The target is a DUF2442 domain-containing protein from Magnetospirillum sp. LM-5.

Target sequence: MCPQAVSEGDRAVAVSPAVRPATSWRIAAVRPLADYRIWVRFNDGREGVVDMADLVNSPEAGLFSSLTDTALFDRAFLLHGAVTWPNGLDLAPDALYDLLKGRTECRLSP

Starting minibinder: GPNLLLAILLSLRNPKKLPEKFVKIFRYMFSPSEEARKLIKKYRKEIIKIFKKQGLESKEEIKEYLIENHAPNSAKYFVEVLYENQ

Folding the sequences together gives this model.
Amino acid sequence: MCPQAVSEGDRAVAVSPAVRPATSWRIAAVRPLADYRIWVRFNDGREGVVDMADLVNSPEAGLFSSLTDTALFDRAFLLHGAVTWPNGLDLAPDALYDLLKGRTECRLSP
Amino acid sequence: GPNLLLAILLSLRNPKKLPEKFVKIFRYMFSPSEEARKLIKKYRKEIIKIFKKQGLESKEEIKEYLIENHAPNSAKYFVEVLYENQ
Repeated sequence: MCPQAVSEGDRAVAVSPAVRPATSWRIAAVRPLADYRIWVRFNDGREGVVDMADLVNSPEAGLFSSLTDTALFDRAFLLHGAVTWPNGLDLAPDALYDLLKGRTECRLSP
Repeated sequence: GPNLLLAILLSLRNPKKLPEKFVKIFRYMFSPSEEARKLIKKYRKEIIKIFKKQGLESKEEIKEYLIENHAPNSAKYFVEVLYENQ
């Protein structure tokens, strides 16, 4: 297991090592962006931007409200093909895959 | 689609028991939203029945399935809420 976040000053792209045969809807790369967005690329090459601002800033965010701290948000990495943060939060890659079908952007809501 | 949990839920012949916002919550995340917690608890029996039809009858079986086929940390949270006070 090698979650990888690199680089200072620019947001890093984390790439998951291949652990098992690639399922198309698992995420192969993630890059945190400004304004609570992440860029993701899936194993089949689908990619897009996931806007999390509404989710993390919602009064109903629960533990996701911790991601308003951009130092934590920027430490996104991949675990088992899912975008994950060091506090243990993750997002379902299959759900993101469906949201980005035929789109380059989607917005998560609480 | 590629969302196996969503595909299981959509195969139900009685979609009135799983309203669209519940499907949306499963689709995006199972994490600690109060709305998601309320919906998981509200539909607990139906959710367990869905997994039972797939041969997943215990908390641990469901957890292992969701870890393997979904997102590991969200799967653990979902199962804890599903079996809360059970």

Every structure and every effect on binding described here comes from computation, and none has been measured.

With the starting binder as the baseline, what does N73D in its fifth helix do?

Prediction: The mutant ranks lower and is discarded. Binder N73 lies against target G88 and D90 and hydrogen-bonds to the backbone of G88. The mutant cannot be placed reliably on the target. Aspartate has no side-chain hydrogen-bond donor and would bring a negative charge near D90, either of which could explain the loss.

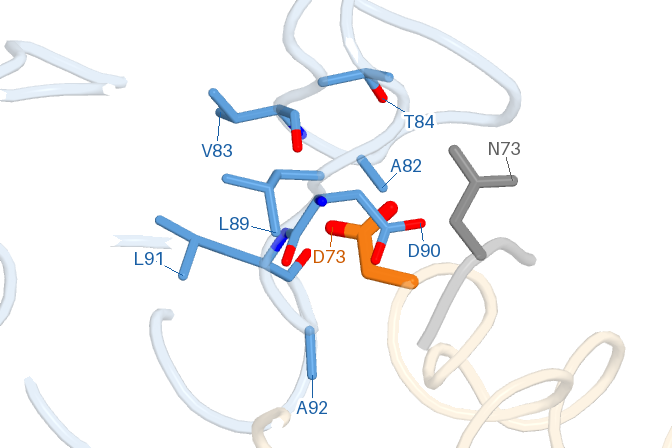
N73D overlaid on the earlier pose near target L89, D90 and L91, with the old side chain gray, the new one orange and target residues blue. Each close-up shows one of several predicted models, with close polar atoms joined by dashes; a bond that most other predictions lack is treated as absent in the text.

What about N73R, together with Y28I in the second helix?

Prediction: This pair also underperforms in silico. In the baseline, binder Y28 only grazes target residues such as A95 and L99, while N73 sits against the loop carrying D90. The mutant's position is uncertain, so its contacts cannot be read. Arginine may be too long for asparagine's place, but Y28I could equally be responsible.

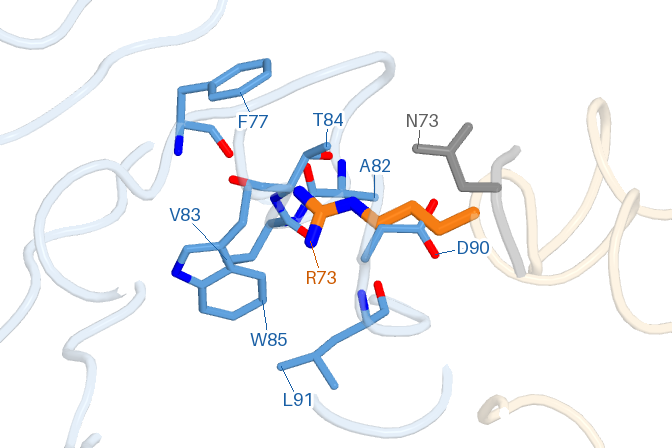
N73R overlaid on the earlier pose near target T84, W85 and D90.

How does R27Y/S74R, in the second and fifth helices, compare?

Prediction: It is expected to hurt binding. Binder R27 rests against target A95, and S74 hydrogen-bonds to target D90 through both backbone and side chain. No dependable binding arrangement emerges for the mutant. Arginine complements D90 in charge but may not reproduce serine's short-range bond; this pair alone cannot show which swap is at fault.

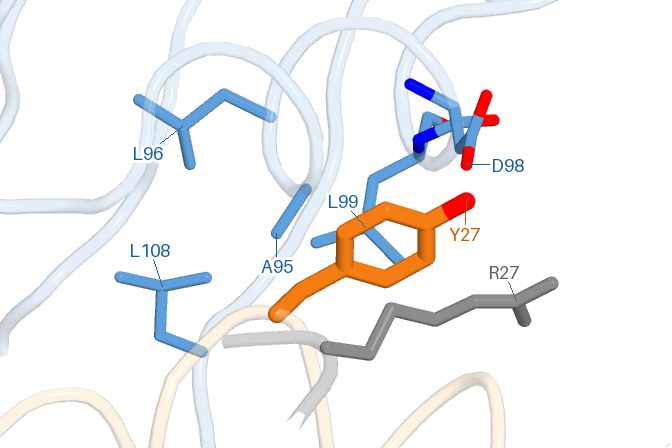
R27Y overlaid on the earlier pose near target A95, D98 and L99.

What follows from L4I/Y28F, in the first two helices?

Prediction: The mutant is predicted to bind worse. Binder L4 has no lasting contact with the target and Y28 only light ones, yet the mutant's placement becomes unreliable. The swaps merely move a branch point and remove a hydroxyl, and the contacts offer no explanation.

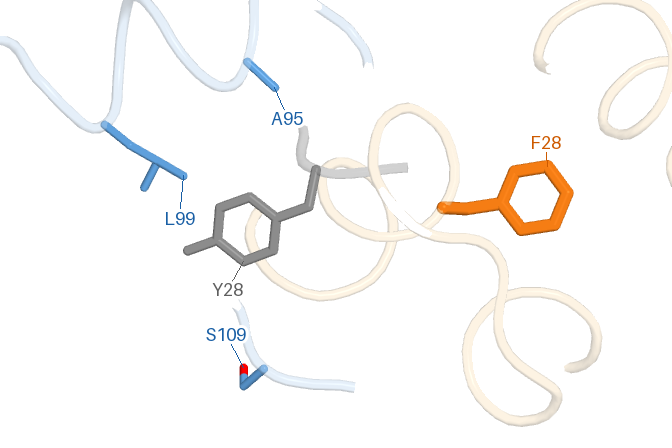
Y28F overlaid on the earlier pose near target A95, L99 and S109.

What happens with P2D, near the N-terminus, combined with R27F?

Prediction: The ranking is about unchanged, and the starting design remains the baseline. Binder P2 leans on target W25, a contact that aspartate gives up. Phenylalanine at 27 trades arginine's contact with target A95 for a faint one with A92. These contacts may matter little here, or the swaps may offset each other.

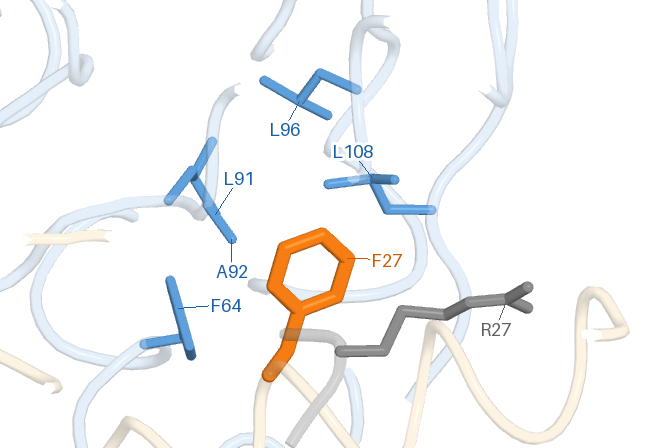
R27F near target L91, A92 and L96, with the old binder overlaid on the new pose.

How does the binder respond to P15N/P32F, both in loops?

Prediction: The mutant ranks higher and becomes the baseline. Binder position 15 stays clear of the target either way. P32 lies against target G62, L63 and F64, whereas F32 reaches L63, F64 and L89 and forms a backbone hydrogen bond with L63. Elsewhere, binder M29 meets target P110, and binder S31 leaves F64.

Phenylalanine offers a broad nonpolar face and a backbone NH that proline lacks. That makes P32F the likelier contributor, though it is not tested alone.

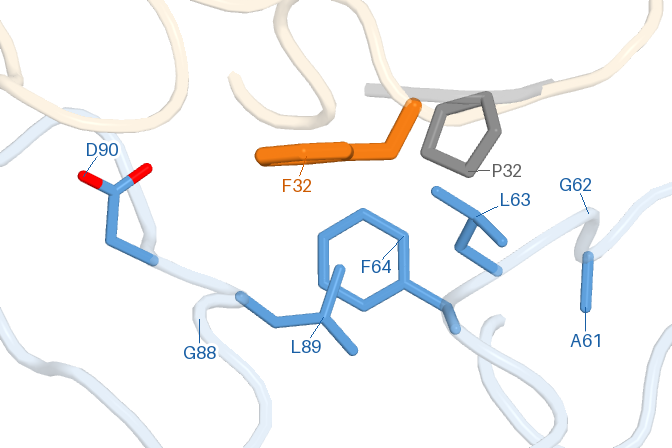
P32F beside target L63, F64 and L89.

What does R27Y do by itself on this baseline?

Prediction: It outperforms the baseline in silico and is carried forward. Binder R27 now only brushes target A95, but tyrosine settles against it and hydrogen-bonds to D98. A ring tipped with a hydroxyl plausibly suits this mix of nonpolar and acidic surface. Binder K21 also gains a salt bridge to target E60, although binder F32 loses its bond to L63 and its contact with F64. In hindsight, S74R looks the likelier problem in R27Y/S74R.

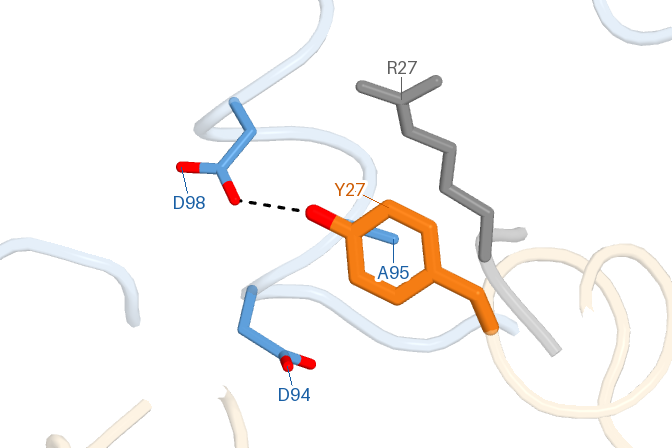
R27Y beside target D94, A95 and D98.

What is the effect of E35Q in the third helix with A71S in the loop after the fourth?

Prediction: The pair ranks far lower and is dropped. Q35 removes the like-charge encounter between binder E35 and target E60. S71 keeps alanine's contact with target A92 and adds a hydrogen bond to D90. Both changes look favorable, so the contacts do not account for the result.

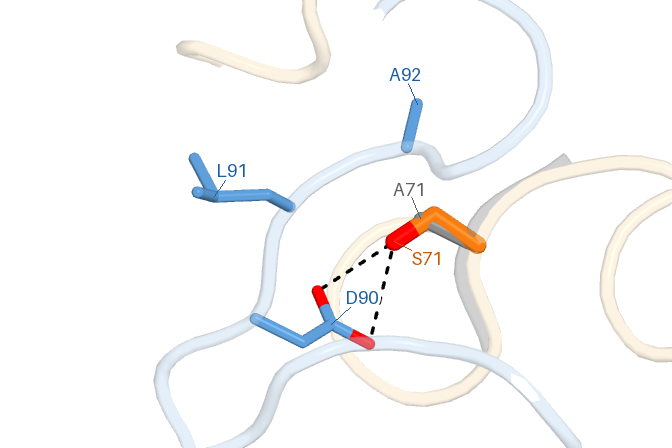
A71S beside target D90, L91 and A92.

How does S74L fare alone?

Prediction: It is expected to hurt binding greatly. Leucine keeps the bond from the binder's backbone to target D90 but loses the one made by serine's hydroxyl. A bulkier, nonpolar group beside a carboxylate probably leaves that charge poorly satisfied. Serine stays.

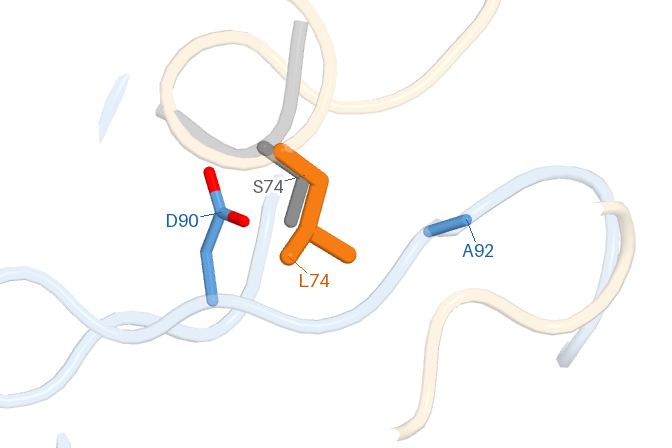
S74L beside target D90 and A92.

What about Y27L with E68D in the fourth helix?

Prediction: This mutant underperforms in silico. Binder L27 still contacts target A95 but cannot hydrogen-bond to D98. Binder D68 keeps its backbone bond to target R26 while losing the salt bridge, presumably because aspartate is shorter than glutamate. Binder M29 gains contact with target A92. Either lost polar interaction could underlie the decline.

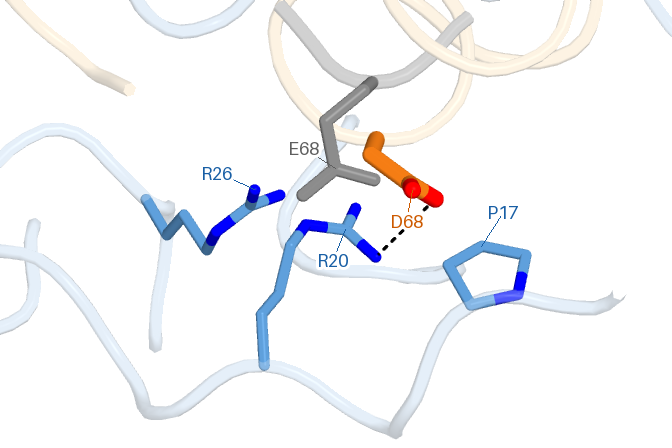
E68D near target P17, R20 and R26.

What comes of L5I in the first helix with S33L in the loop after the second?

Prediction: The mutant is predicted to bind far better and becomes the baseline. Binder position 5 skims target D94 both before and after. S33 hardly reaches target E60 and G62, but L33 nestles against A61, F64 and P110. Binder F30 gains contact with target L108, and F32 recovers its contact with F64 and its backbone bond to L63.

Leucine seems to fill a nonpolar site that serine leaves open, perhaps seating the whole loop more firmly. A contribution from L5I cannot be excluded.

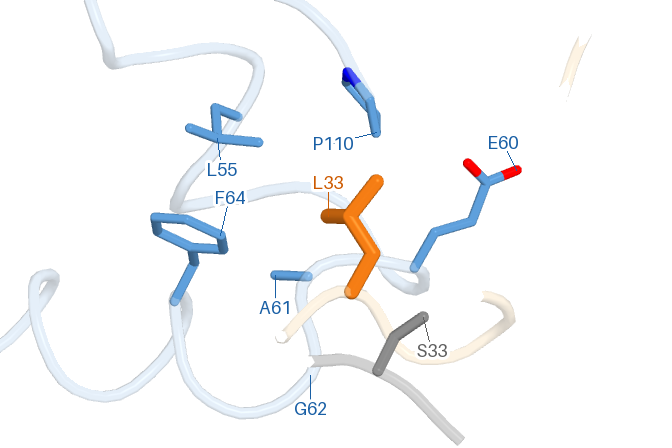
S33L beside target A61, F64 and P110.

How does G1W/S74W compare?

Prediction: It ranks far below the baseline. Binder G1 makes no persistent target contact, while S74 bonds to target D90. Where the mutant would sit is unclear. Tryptophan at 74 removes the hydroxyl and adds great bulk, which fits the leucine result, though G1W may also play a part.

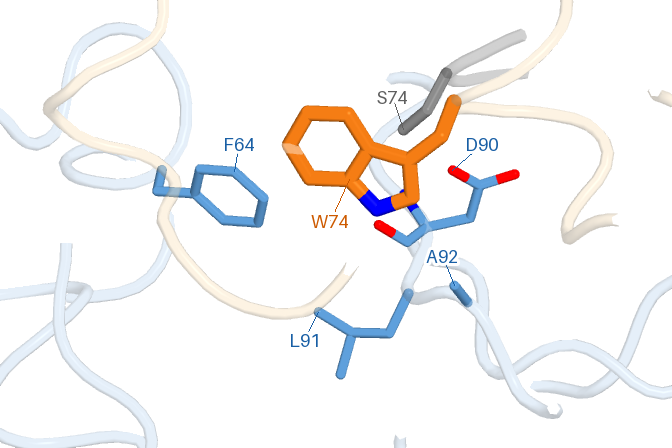
S74W overlaid on the earlier pose near target D90, L91 and A92.

What if F32P/L33S restores the original residues at both loop positions?

Prediction: The mutant underperforms by a wide margin in silico. Binder P32 still touches target L63 and L89 but loses F64 and the backbone bond to L63. S33 gives up target A61, F64 and P110 for a glancing contact with G62. Neighboring binder E34 also loses its contact and backbone bond with target E60. Since N15 and I5 are still present, this supports the value of F32 and L33 as a pair, and both are kept.

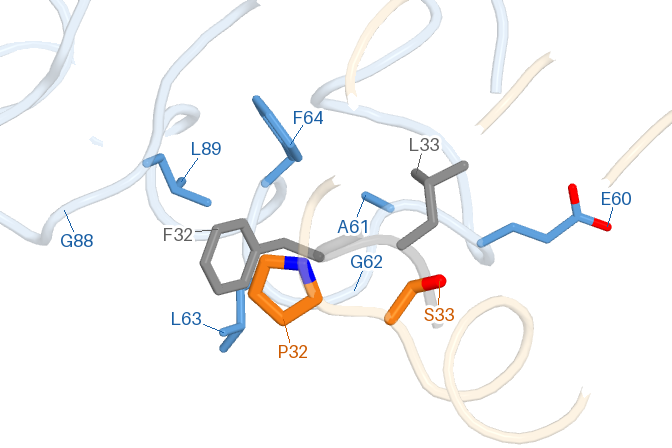
F32P/L33S beside target A61, L63, F64 and L89.

What does P2K do?

Prediction: It is expected to hurt. Binder K2 forms a salt bridge with target D98 in place of proline's contact with W25. An exposed salt bridge from a flexible chain end may be worth little. However, P2D/R27F also lost W25 and ranked about level, so that loss is not a certain explanation.

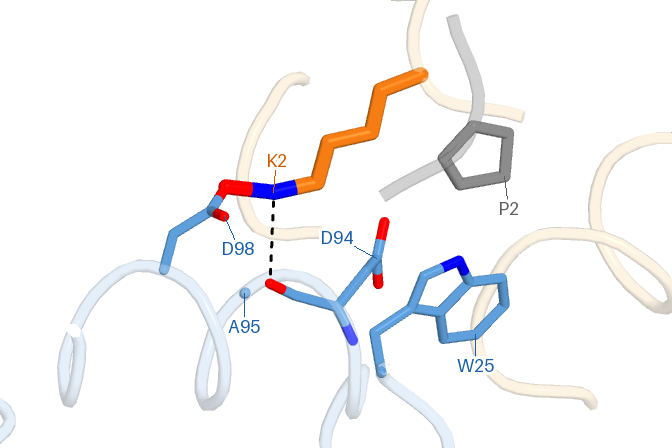
P2K near target W25, D94 and D98.

How does S74Y fare?

Prediction: The mutant is predicted to bind much worse. It has no trustworthy placement from which to compare contacts with serine's bonds to target D90. Tyrosine has a hydroxyl too, but holds it far from the backbone. Taken with the leucine, arginine and tryptophan mutants, this suggests that binder position 74 needs small size as well as polarity.

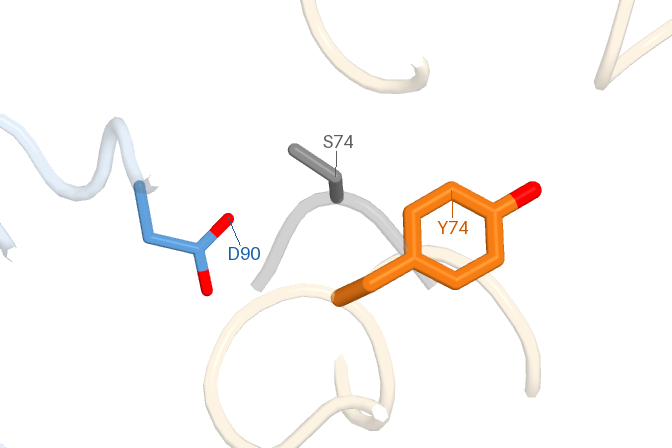
S74Y overlaid on the earlier pose near target D90.

What results from P2H/L33Y?

Prediction: The pair ranks lower. Binder H2 keeps only a light touch on target W25. Y33 retains target A61 and P110, adds L55 and E60, and hydrogen-bonds to S58, but loses F64. Binder Y28 and M29 gain interactions with target A92, and F30 with L91, while N73 loses its close fit against D90. The larger ring may shift the binder unfavorably, but P2H could also be the cause.

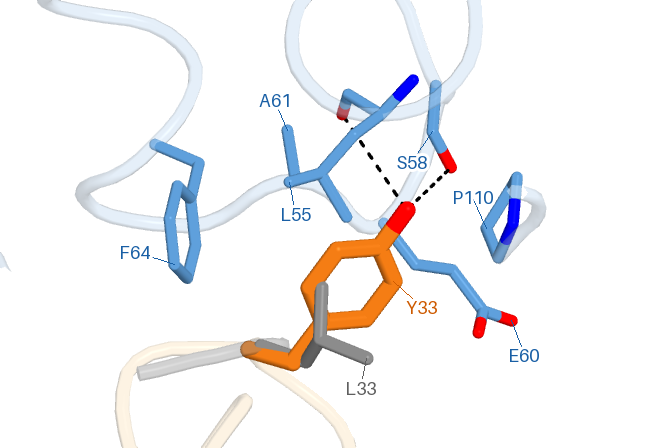
L33Y beside target L55, S58, E60, A61, F64 and P110.

What is the effect of N69R in the fourth helix?

Prediction: It is expected to hurt substantially. Binder N69 lightly touches target W25 and D94, and arginine makes fuller contact with W25. Its neighbors are disturbed, however: binder E68 loses its salt bridge to target R26, H70 no longer lies against D94, and A71 moves from A92 to D90 and L91. The long, positive side chain appears to gain its contact at the expense of the surrounding fit.

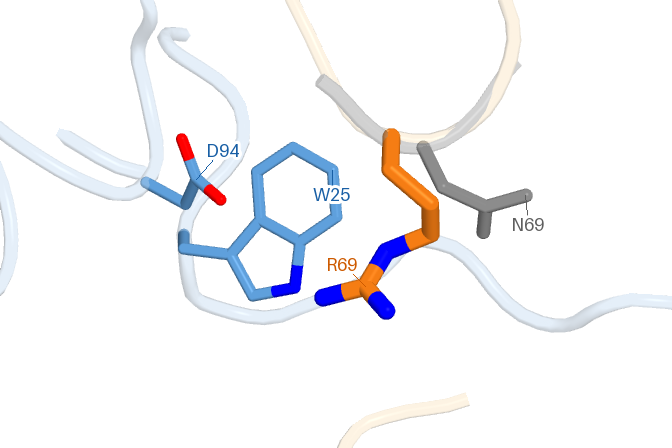
N69R near target W25 and D94, with the old binder overlaid on the new pose.

The best design overall carries L5I/P15N/R27Y/P32F/S33L. It ranks far higher than the start, and its interface is modelled with confidence.

Final minibinder: GPNLILAILLSLRNNKKLPEKFVKIFYYMFSFLEEARKLIKKYRKEIIKIFKKQGLESKEEIKEYLIENHAPNSAKYFVEVLYENQ

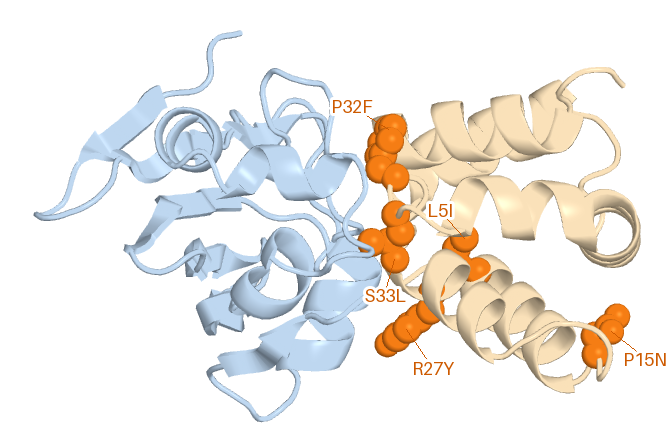
The final complex, with the target pale blue, the binder pale orange and the side chains that differ from the start shown as orange spheres.

The predictions favor a binder that covers the target's nonpolar surface with the loop after its second helix. Binder F32 meets target L63, F64 and L89, L33 meets A61, F64 and P110, and F30 meets L55, F64 and L108. Backbone bonds from binder F32 to target L63 and from binder E34 to target E60 secure this loop. Sizable hydrophobic side chains are preferred to the proline and serine pair at 32 and 33.

On the second helix, tyrosine is favored at 27 against target A95, although its bond to D98 is not seen in the final model. Binder Y28 lies against target A95, L99 and L108, while K21 pairs with target E60 and K24 bonds to S109 and P110.

Around target D90, the predictions favor compact, neutral, polar side chains: asparagine at 73 and especially serine at 74. Nearby, they favor keeping binder E68 within reach of target R26, H70 bonded to D94 and A71 against A92, along with P2 on target W25. They disfavor bulk at 74, aspartate at 73, arginine at 69 and lysine at 2. An added hydrogen bond or salt bridge does not by itself signal better predicted binding, so each swap should also be judged by what its neighbors keep.